A tryptophan with a second one a helical turn away marks this site on a J domain-containing protein from a Phycisphaerales bacterium. Small alanines and charged side chains surround the pair, and the binder is a nanobody. All structures and outcomes here are model predictions, so experiments might tell a different story.

Target: MMMASDPFSVLGLAPDFDVDAREVERAYLRRAAGAHPDVMGGDDDAAEALAGQLNEARAVLLDAERRANALLALRGGAAKEVDKSLPAGFLMEMMRTREEIEDALGSKDAARVRAWREWALAQRAGYVERVSRLFREGGSHNLVEVRKHLNAWRYVERLIEQMDAGAGGGAS

Starting nanobody: QVQLVETGGGLVQPGGSLRLSCTASGFTFDNHPMTWYRQAPGKQRELVAVISSSGSFTNYTDSVRGRFTISRDNTKNMVYLQMNSLKPEDTAVYYCNVGASSSWGQGTQVTVSS

The predicted pose of the binder on its target:
Amino acid sequence: MMMASDPFSVLGLAPDFDVDAREVERAYLRRAAGAHPDVMGGDDDAAEALAGQLNEARAVLLDAERRANALLALRGGAAKEVDKSLPAGFLMEMMRTREEIEDALGSKDAARVRAWREWALAQRAGYVERVSRLFREGGSHNLVEVRKHLNAWRYVERLIEQMDAGAGGGAS
Amino acid sequence: QVQLVETGGGLVQPGGSLRLSCTASGFTFDNHPMTWYRQAPGKQRELVAVISSSGSFTNYTDSVRGRFTISRDNTKNMVYLQMNSLKPEDTAVYYCNVGASSSWGQGTQVTVSS
């Protein structure tokens, strides 16, 4: 099986969930300098392809959710299409929460929407922390747990997207 | 069903301190951020502070930042609000919640008066 280059390899970074955004930016800038036709013997197509690859790797590693998925795949963990499991009790509580957020949006209660958004941001911080711990501790069991937390995290990101769109279509 | 019980309110002088407590049940406490709100007479209920499920992330409304500290004890299903350097503007009924759910406790009255 032929595997595409992972974003850590593309930027020359060691695979790690706990990366510094400044380190990602510096790695990108160093490699972007080499993605010009002048450096690549005038090959415009190769320069454009490399620049695109570098841009995508940077975008992935700057986004905590995307970075976690990329690292999980690199370590042989299951993709979301393969393992859709969720933490115990999550789905019932999330459906109740979603209903309350939809009610707040439908009633145009801006204060409730802001409060739910703050709750959702705190949930995101919790997923980042749990995923970081699971990667540090390692092992095949913890990779299964990372997948479950990533599946749950996606629900929280959708709530944030919904609240941001309902607030007048603001940029993400 | 979510149940929330707030305690610890009272009458204090400006510059004083209070510690509010909230006992929570009816949901998986360890998996959820918790919030404190307050509602002054004639005003809308406003967010005061939020704490992540582990306690490692906190945020505050600007008027209380540096004076109030939210914390939690997951072994007791409790969330706290330490309020220092209290001002008359902090006078309100204080509520805890999980997000902005429709389930509210009775709240606890904080009155800051000379």
């Amino acid at each position: 099986m032929m595997m595409a280059s992972d974003p850590f390899s593309v930027l020359g970074l060691a695979p790690d969930f706990d990366v510094d955004a400044r380190e990602v930016e510096r790695a990108y800038l160093r490699r972007a300098a080499g993605a010009h036709p002048d450096v690549m013997g005038g090959d415009d197509d190769a320069a454009e392809a490399l620049a695109g690859q570098l841009n995508e790797a940077r975008a992935v590693l700057l986004d905590a959710e995307r970075r976690a998925n990329a690292l999980l795949a690199l370590r042989g963990g299951a993709a979301k299409e393969v393992d859709k499991s969720l933490p115990a009790g999550f789905l019932m509580e999330m459906m109740r929460t979603r209903e309350e957020i939809e009610d707040a949006l439908g009633s145009k209660d801006a204060a409730r929407v802001r409060a739910w958004r703050e709750w959702a941001l705190a949930q995101r911080a919790g997923y980042v922390e749990r995923v970081s711990r699971l990667f540090r501790e390692g092992g095949s069991h913890n990779l299964v747990e990372v997948r479950k937390h990533l599946n749950a995290w996606r629900y929280v990101e959708r709530l944030i997207e919904q609240m941001d769109a309902g607030a007048g279509g603001g940029a993400s | 069903q979510v149940q929330l019980v707030e305690t610890g309110g009272g009458l204090v002088q400006p510059g004083g301190s209070l510690r509010l407590s909230c006992t929570a049940s009816g949901f998986t406490f360890d998996n959820h951020p918790m919030t404190w709100y307050r509602q002054a007479p004639g005003k809308q209920r406003e967010l005061v502070a939020v704490i992540s499920s582990s306690g490692s992330f906190t945020n505050y409304t600007d008027s209380v930042r540096g004076r109030f500290t939210i914390s939690r004890d997951n072994t007791k299903n409790m969330v706290y609000l330490q309020m220092n350097s209290l001002k008359p503007e902090d006078t309100a009924v204080y509520y805890c919640n999980v997000g902005a759910s429709s389930s509210w406790g009775q709240g606890t009255q904080v009155t800051v008066s000379s």

Numbering runs sequentially along each chain rather than by an antibody scheme. Every substitution is in the nanobody, and each step is compared with the running best, initially the starting design.

## Step 1: Position 59

What does tryptophan in place of Asn59 do in CDR2?

Result: By the model, binding becomes far less likely. Asn59 hydrogen-bonds to target Glu118, whereas the variant finds no reliable pose. The large ring may not fit this polar spot.

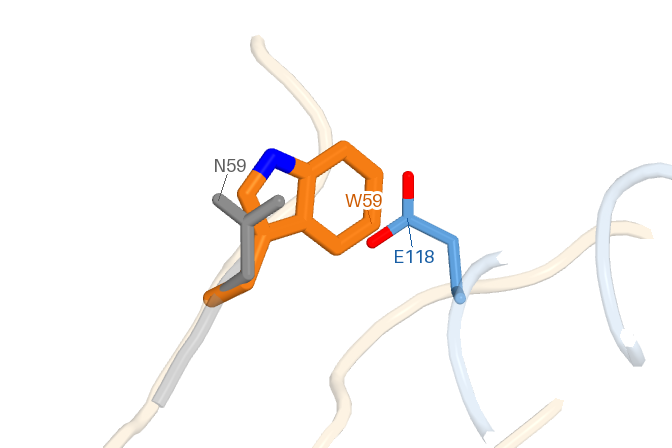
Tryptophan (orange) in place of Asn59 (gray), overlaid on the earlier pose beside target Glu118 (blue). Only one of the repeated predictions is pictured each time, with dashes for its possible hydrogen bonds; the text follows the consensus of the predictions, so the two can differ.

## Step 2: Positions 99 and 100

How does CDR3 take methionine in place of Gly99 and proline in place of Ala100?

Result: The variant is much less likely to bind, by the model. Gly99 grazes the target's tryptophans, while Ala100 rests on Trp116 and hydrogen-bonds to it through the backbone. With no trustworthy pose afterward, neither substitution can be singled out.

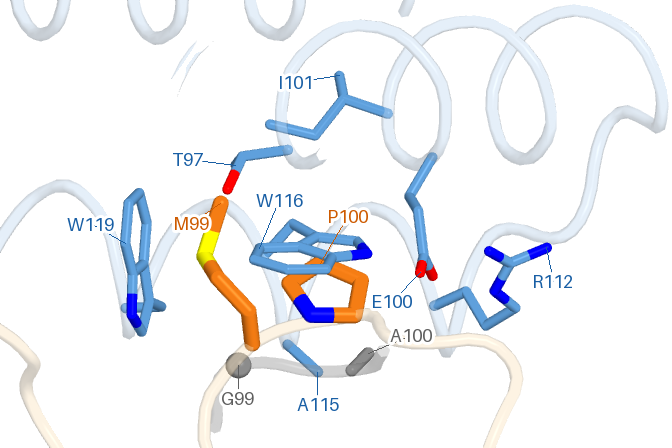
Met99 and Pro100 overlaid on the earlier pose, near target Trp116 and Trp119.

## Step 3: Position 102

What about aspartate in place of Ser102 in CDR3?

Result: Predicted chances of binding drop sharply, and the pose is uncertain. Ser102 hydrogen-bonds to target Glu100 through both side chain and backbone; aspartate probably sets one negative charge against another.

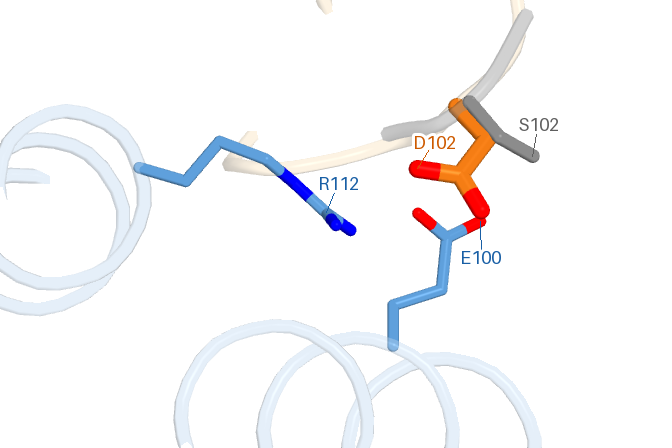
Asp102 overlaid on the earlier pose, with target Glu100 and Arg112.

## Step 4: Positions 31 and 100

What follows from serine in place of CDR1's Asn31, with proline in place of Ala100?

Result: The model finds binding far less likely. The pose shifts: position 31 trades its backbone bond to target Gln123 for one to Arg130, and Pro100 leaves target Trp116 for Phe90, Glu93, Met94 and Trp119. Framework contacts with target Ala115 and Glu118 also slip.

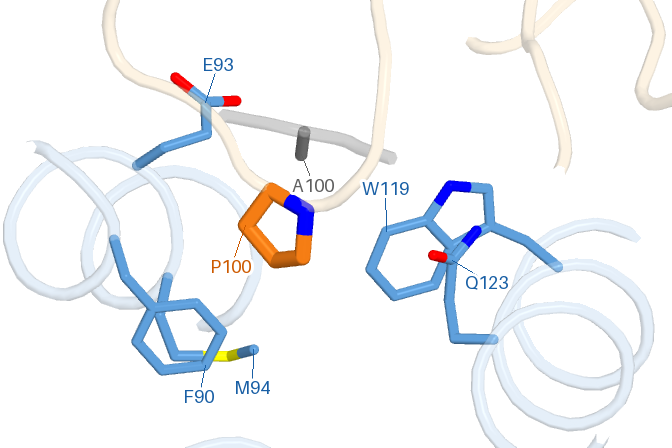
Pro100 near target Phe90, Met94 and Trp119, with the old binder laid onto the new pose.

## Step 5: Positions 33 and 100

And phenylalanine in place of CDR1's Pro33, with proline in place of Ala100?

Result: Binding is much less likely in the model, with no dependable pose. Pro33 nestles against target Trp119, Ala122 and Gln123, where phenylalanine may be too bulky, though Pro100 could contribute.

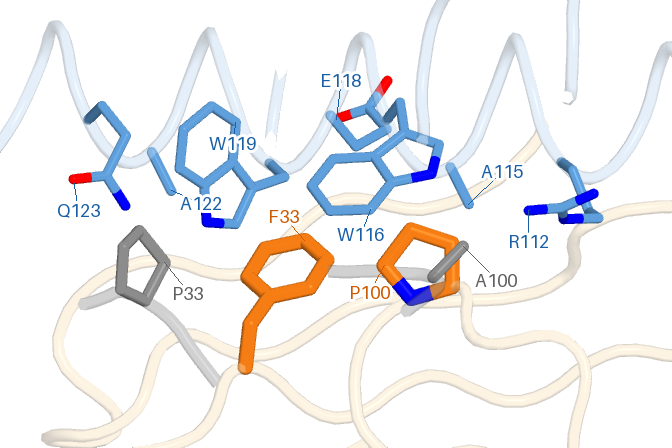
Phe33 and Pro100 with target Trp116, Trp119 and Ala122.

## Step 6: Positions 57 and 100

How does tyrosine in place of CDR2's Phe57 fare, with proline in place of Ala100?

Result: This design is more likely to bind, by the model, and becomes the running best. Tyr57 keeps phenylalanine's contacts with target Ala122 and Ala125, adds Leu121 and hydrogen-bonds to Glu118. Pro100 stays against target Trp116 without the backbone bond, and CDR1 loses its bonds to target Glu93. The new hydroxyl plausibly helps, but its effect is not isolated.

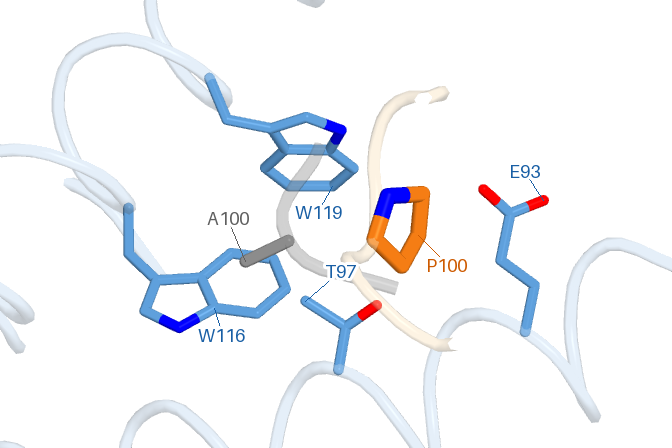
Pro100 by target Trp116 and Trp119, with the old binder laid onto the new pose.

## Step 7: Position 31

Does glutamate in place of Asn31 matter?

Result: The modelled likelihood of binding is about the same, so the running best stands. In this pose, either side chain only brushes target Gln123 and Arg130.

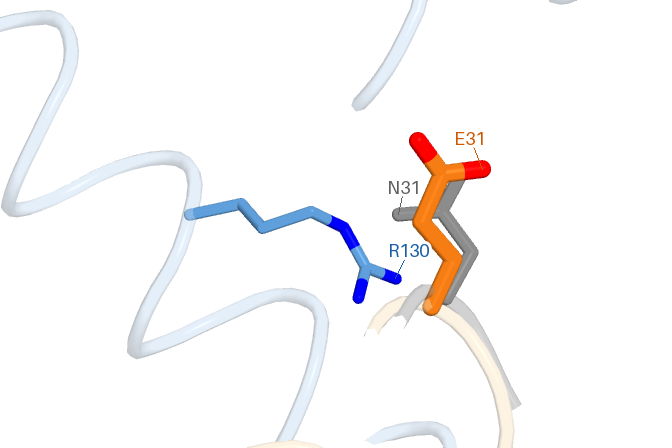
Glu31 beside target Arg130.

## Step 8: Position 57

What happens with arginine in place of Tyr57?

Result: The model rates binding far less likely and settles on no pose. Arginine could in principle pair with target Glu118, but it probably covers Leu121, Ala122 and Ala125 less well than a ring.

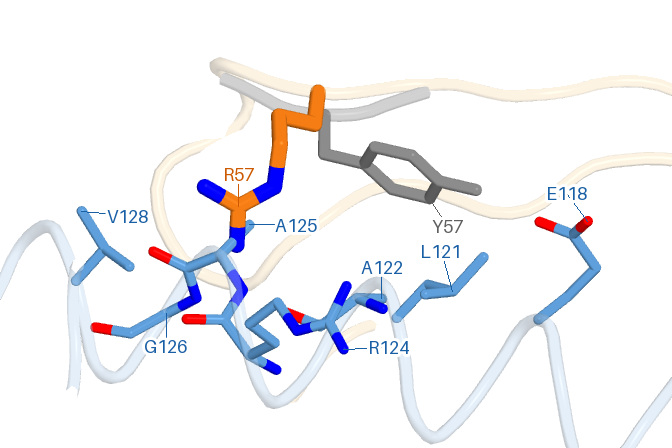
Arg57 overlaid on the earlier pose, near target Glu118, Leu121 and Ala125.

## Step 9: Positions 33 and 59

What about lysine in place of both Pro33 and Asn59?

Result: Binding looks much less likely to the model, and no reliable pose emerges. Pro33 fits against target Ala122 and Gln123, and Asn59 bonds to target Glu118. Long, charged chains may crowd either spot.

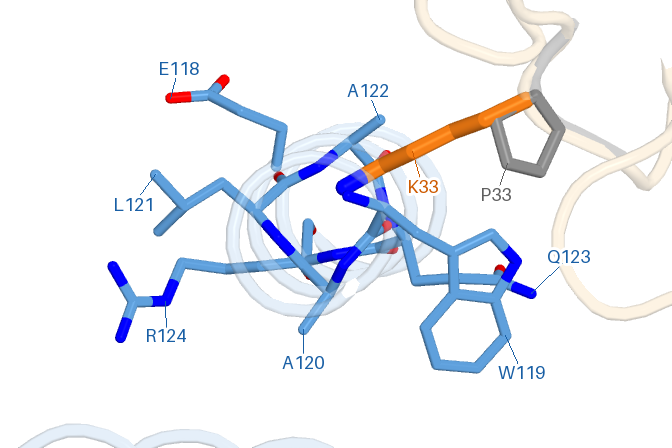
Lys33 overlaid on the earlier pose, near target Trp119, Ala122 and Gln123.

## Step 10: Positions 52 and 57

How does CDR2 respond to threonine in place of Ser52 and leucine in place of Tyr57?

Result: By the model, this variant is far less likely to bind. Thr52 loses serine's close contact with target Ala122, Leu57 only skims target Ala125, and both positions 57 and 59 stop bonding to target Glu118. CDR1 regains target Glu93, apparently without compensating.

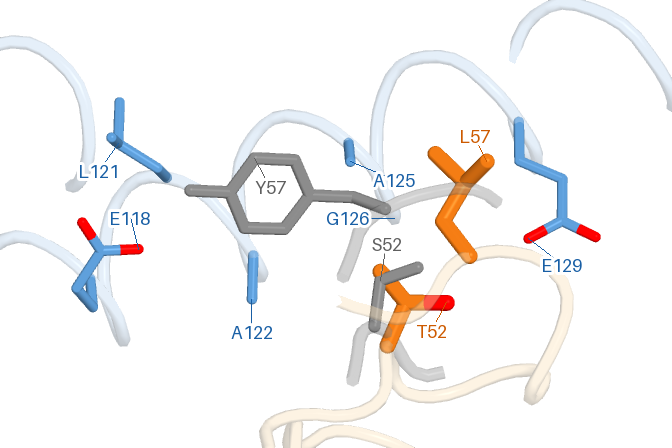
Thr52 and Leu57 with target Glu118, Ala122 and Ala125.

## Step 11: Positions 54 and 57

What of glycine in place of Ser54 and lysine in place of Tyr57?

Result: The design is less likely to bind, by the model. Gly54 and nearby serines gain hydrogen bonds to target Glu129, but of tyrosine's target contacts, Lys57 keeps only Ala125. Losing the ring may outweigh the new bonds.

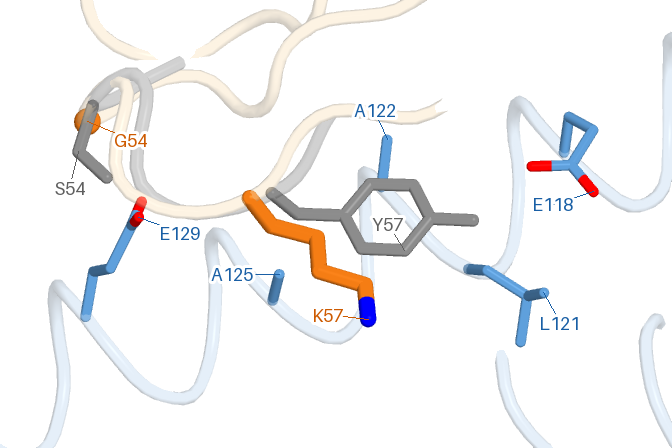
Gly54 and Lys57 with target Glu118, Ala125 and Glu129.

## Step 12: Positions 50 and 54

What comes of tryptophan in place of Val50 and asparagine in place of Ser54?

Result: The predicted likelihood of binding falls steeply, with no credible pose. Val50 lightly touches target Glu118 and Ala122, and Ser54 leans on target Glu129. Tryptophan may need more room than there is, though it is not tested alone.

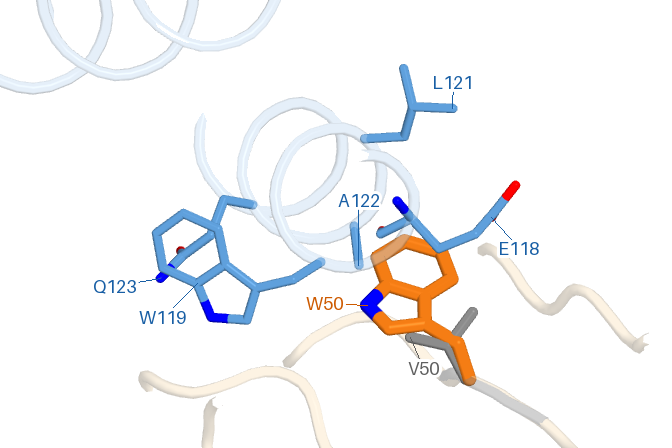
Trp50 overlaid on the earlier pose, near target Glu118 and Ala122.

## Step 13: Positions 54 and 101

How about histidine in place of Ser54 and lysine in place of CDR3's Ser101?

Result: The model finds binding more likely, and both join the running best. His54 keeps serine's contact with target Glu129 and adds a backbone bond, while the binder's Ser52, Ser53 and Ser56 gain bonds to that glutamate. Lys101, like serine, makes only light contacts, but its charge may suit target Glu93 and Glu100. The credit cannot be divided.

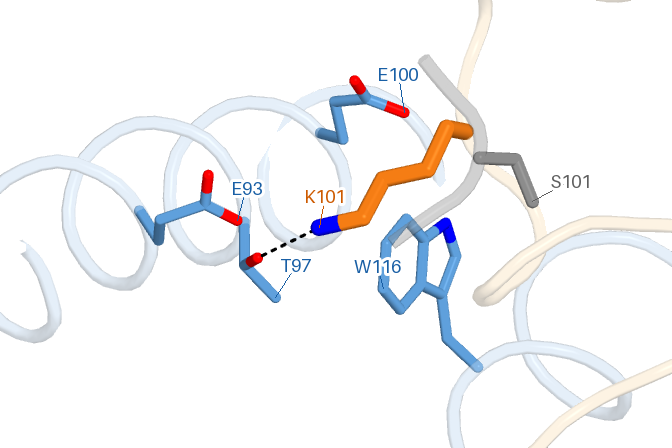
Lys101 near target Glu93, Thr97, Glu100 and Trp116.

## Step 14: Position 99

What does aspartate in place of Gly99 do?

Result: Binding is more likely, by the model, so Asp99 is carried forward. Where glycine hardly reaches target Trp119, aspartate presses against both Trp116 and Trp119, perhaps filling a gap. The binder's Lys101 also settles against target Arg96, and framework Gln44 bonds to target Asp109.

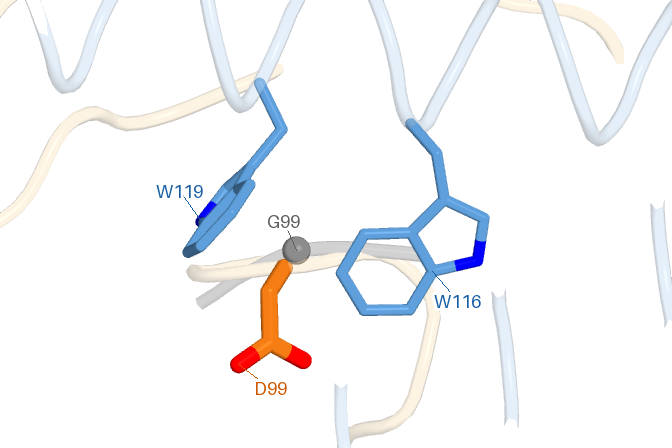
Asp99 with target Trp116 and Trp119.

## Step 15: Position 55

And arginine in place of Gly55 in CDR2?

Result: The variant is far less likely to bind in the model, and its pose is unresolved. Gly55 bonds to target Glu129 through its backbone, possibly in a loop shape that needs glycine, however attractive arginine's charge seems.

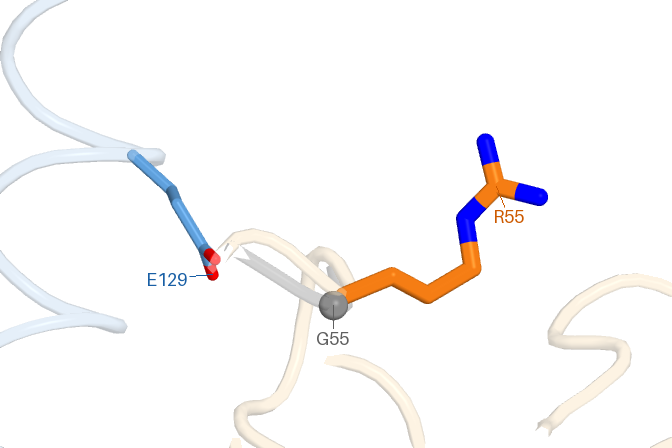
Arg55 overlaid on the earlier pose, beside target Glu129.

## Step 16: Positions 56 and 99

What happens with lysine in place of Ser56 and glycine in place of Asp99?

Result: The model makes binding less likely. Lys56 keeps the backbone bond to target Glu129 but loses serine's side-chain bond. Gly99 gives up the close fit against the target's tryptophans, undoing the gains of step 14, which could alone explain the decline.

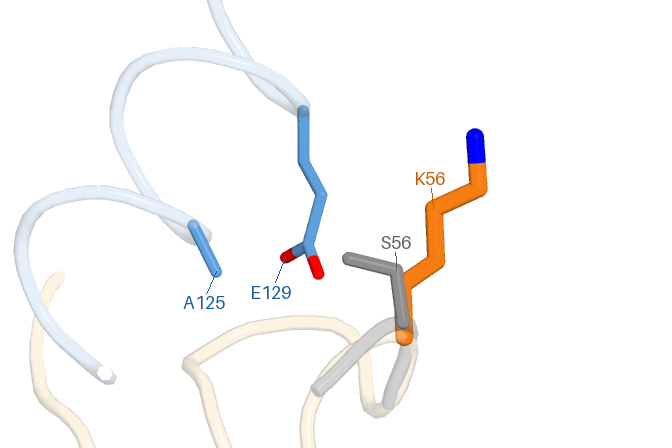
Lys56 with target Ala125 and Glu129.

## Step 17: Positions 53 and 57

What about threonine in place of Ser53 and aspartate in place of Tyr57?

Result: Modelled binding becomes much less likely, with no convincing pose. Ser53 bonds to target Glu129 and Arg130, and Tyr57 to target Glu118. Aspartate removes the ring and may repel that glutamate; threonine's share is unknown.

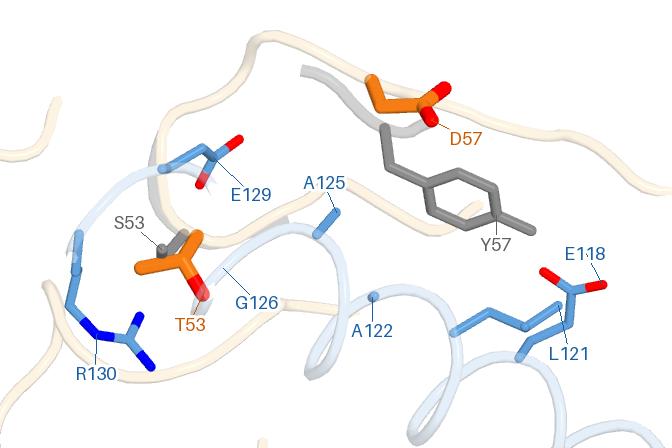
Thr53 and Asp57 overlaid on the earlier pose, with target Glu118, Glu129 and Arg130.

## Step 18: Positions 33 and 99

How do glycine in place of Pro33 and tyrosine in place of Asp99 fare?

Result: By the model, binding is far less likely. The nanobody docks differently: position 33 leaves target Ala122 and Gln123 for a backbone bond to Glu100, and position 99 loses target Trp119, meeting Glu93, Arg96, Thr97 and Trp116. Either substitution could cause the move.

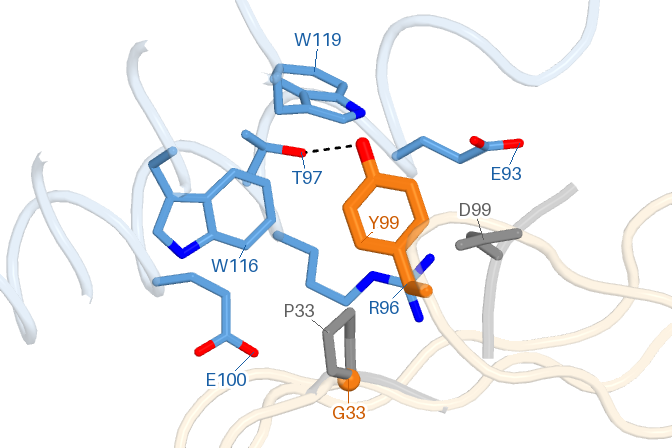
Gly33 and Tyr99 with target Thr97, Glu100 and Trp116, the old binder laid onto the new pose.

## What this target wants

The best design comes from step 14 and carries His54, Tyr57, Asp99, Pro100 and Lys101. By the model, it is far more likely to bind than the start, and its interface is confidently predicted.

Final nanobody: QVQLVETGGGLVQPGGSLRLSCTASGFTFDNHPMTWYRQAPGKQRELVAVISSHGSYTNYTDSVRGRFTISRDNTKNMVYLQMNSLKPEDTAVYYCNVDPKSSWGQGTQVTVSS

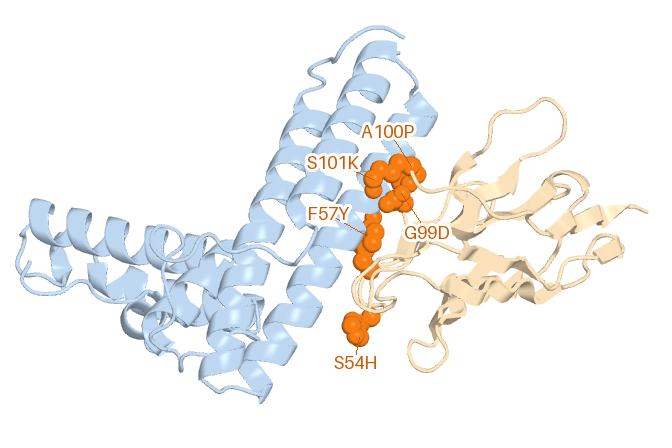
The final complex, with the target pale blue, the binder pale orange and substituted side chains as orange spheres.

The predictions favor an aromatic ring at binder position 57, covering target Leu121, Ala122 and Ala125, with tyrosine's hydroxyl joining Asn59 at target Glu118. They favor a mostly small, polar loop at binder positions 52 to 56, including Gly55, that surrounds target Glu129 with hydrogen bonds. In the final complex, His54 also bonds to target Arg133.

Against the target's tryptophans, the predictions favor compact side chains, Asp99 and Pro100, though the proline improves a design only alongside Tyr57. The binder's Lys101 ends up in a salt bridge with target Glu93, and Pro33 fits against target Ala122 and Gln123.

The model disfavors tryptophan at binder position 59, arginine at 55 or 57, and aspartate at 102. Paired substitutions also caution against replacing Pro33, other non-aromatic residues at 57, and bulk at 50 or 99. A positive charge near a target glutamate is not enough by itself; shape appears to matter as well.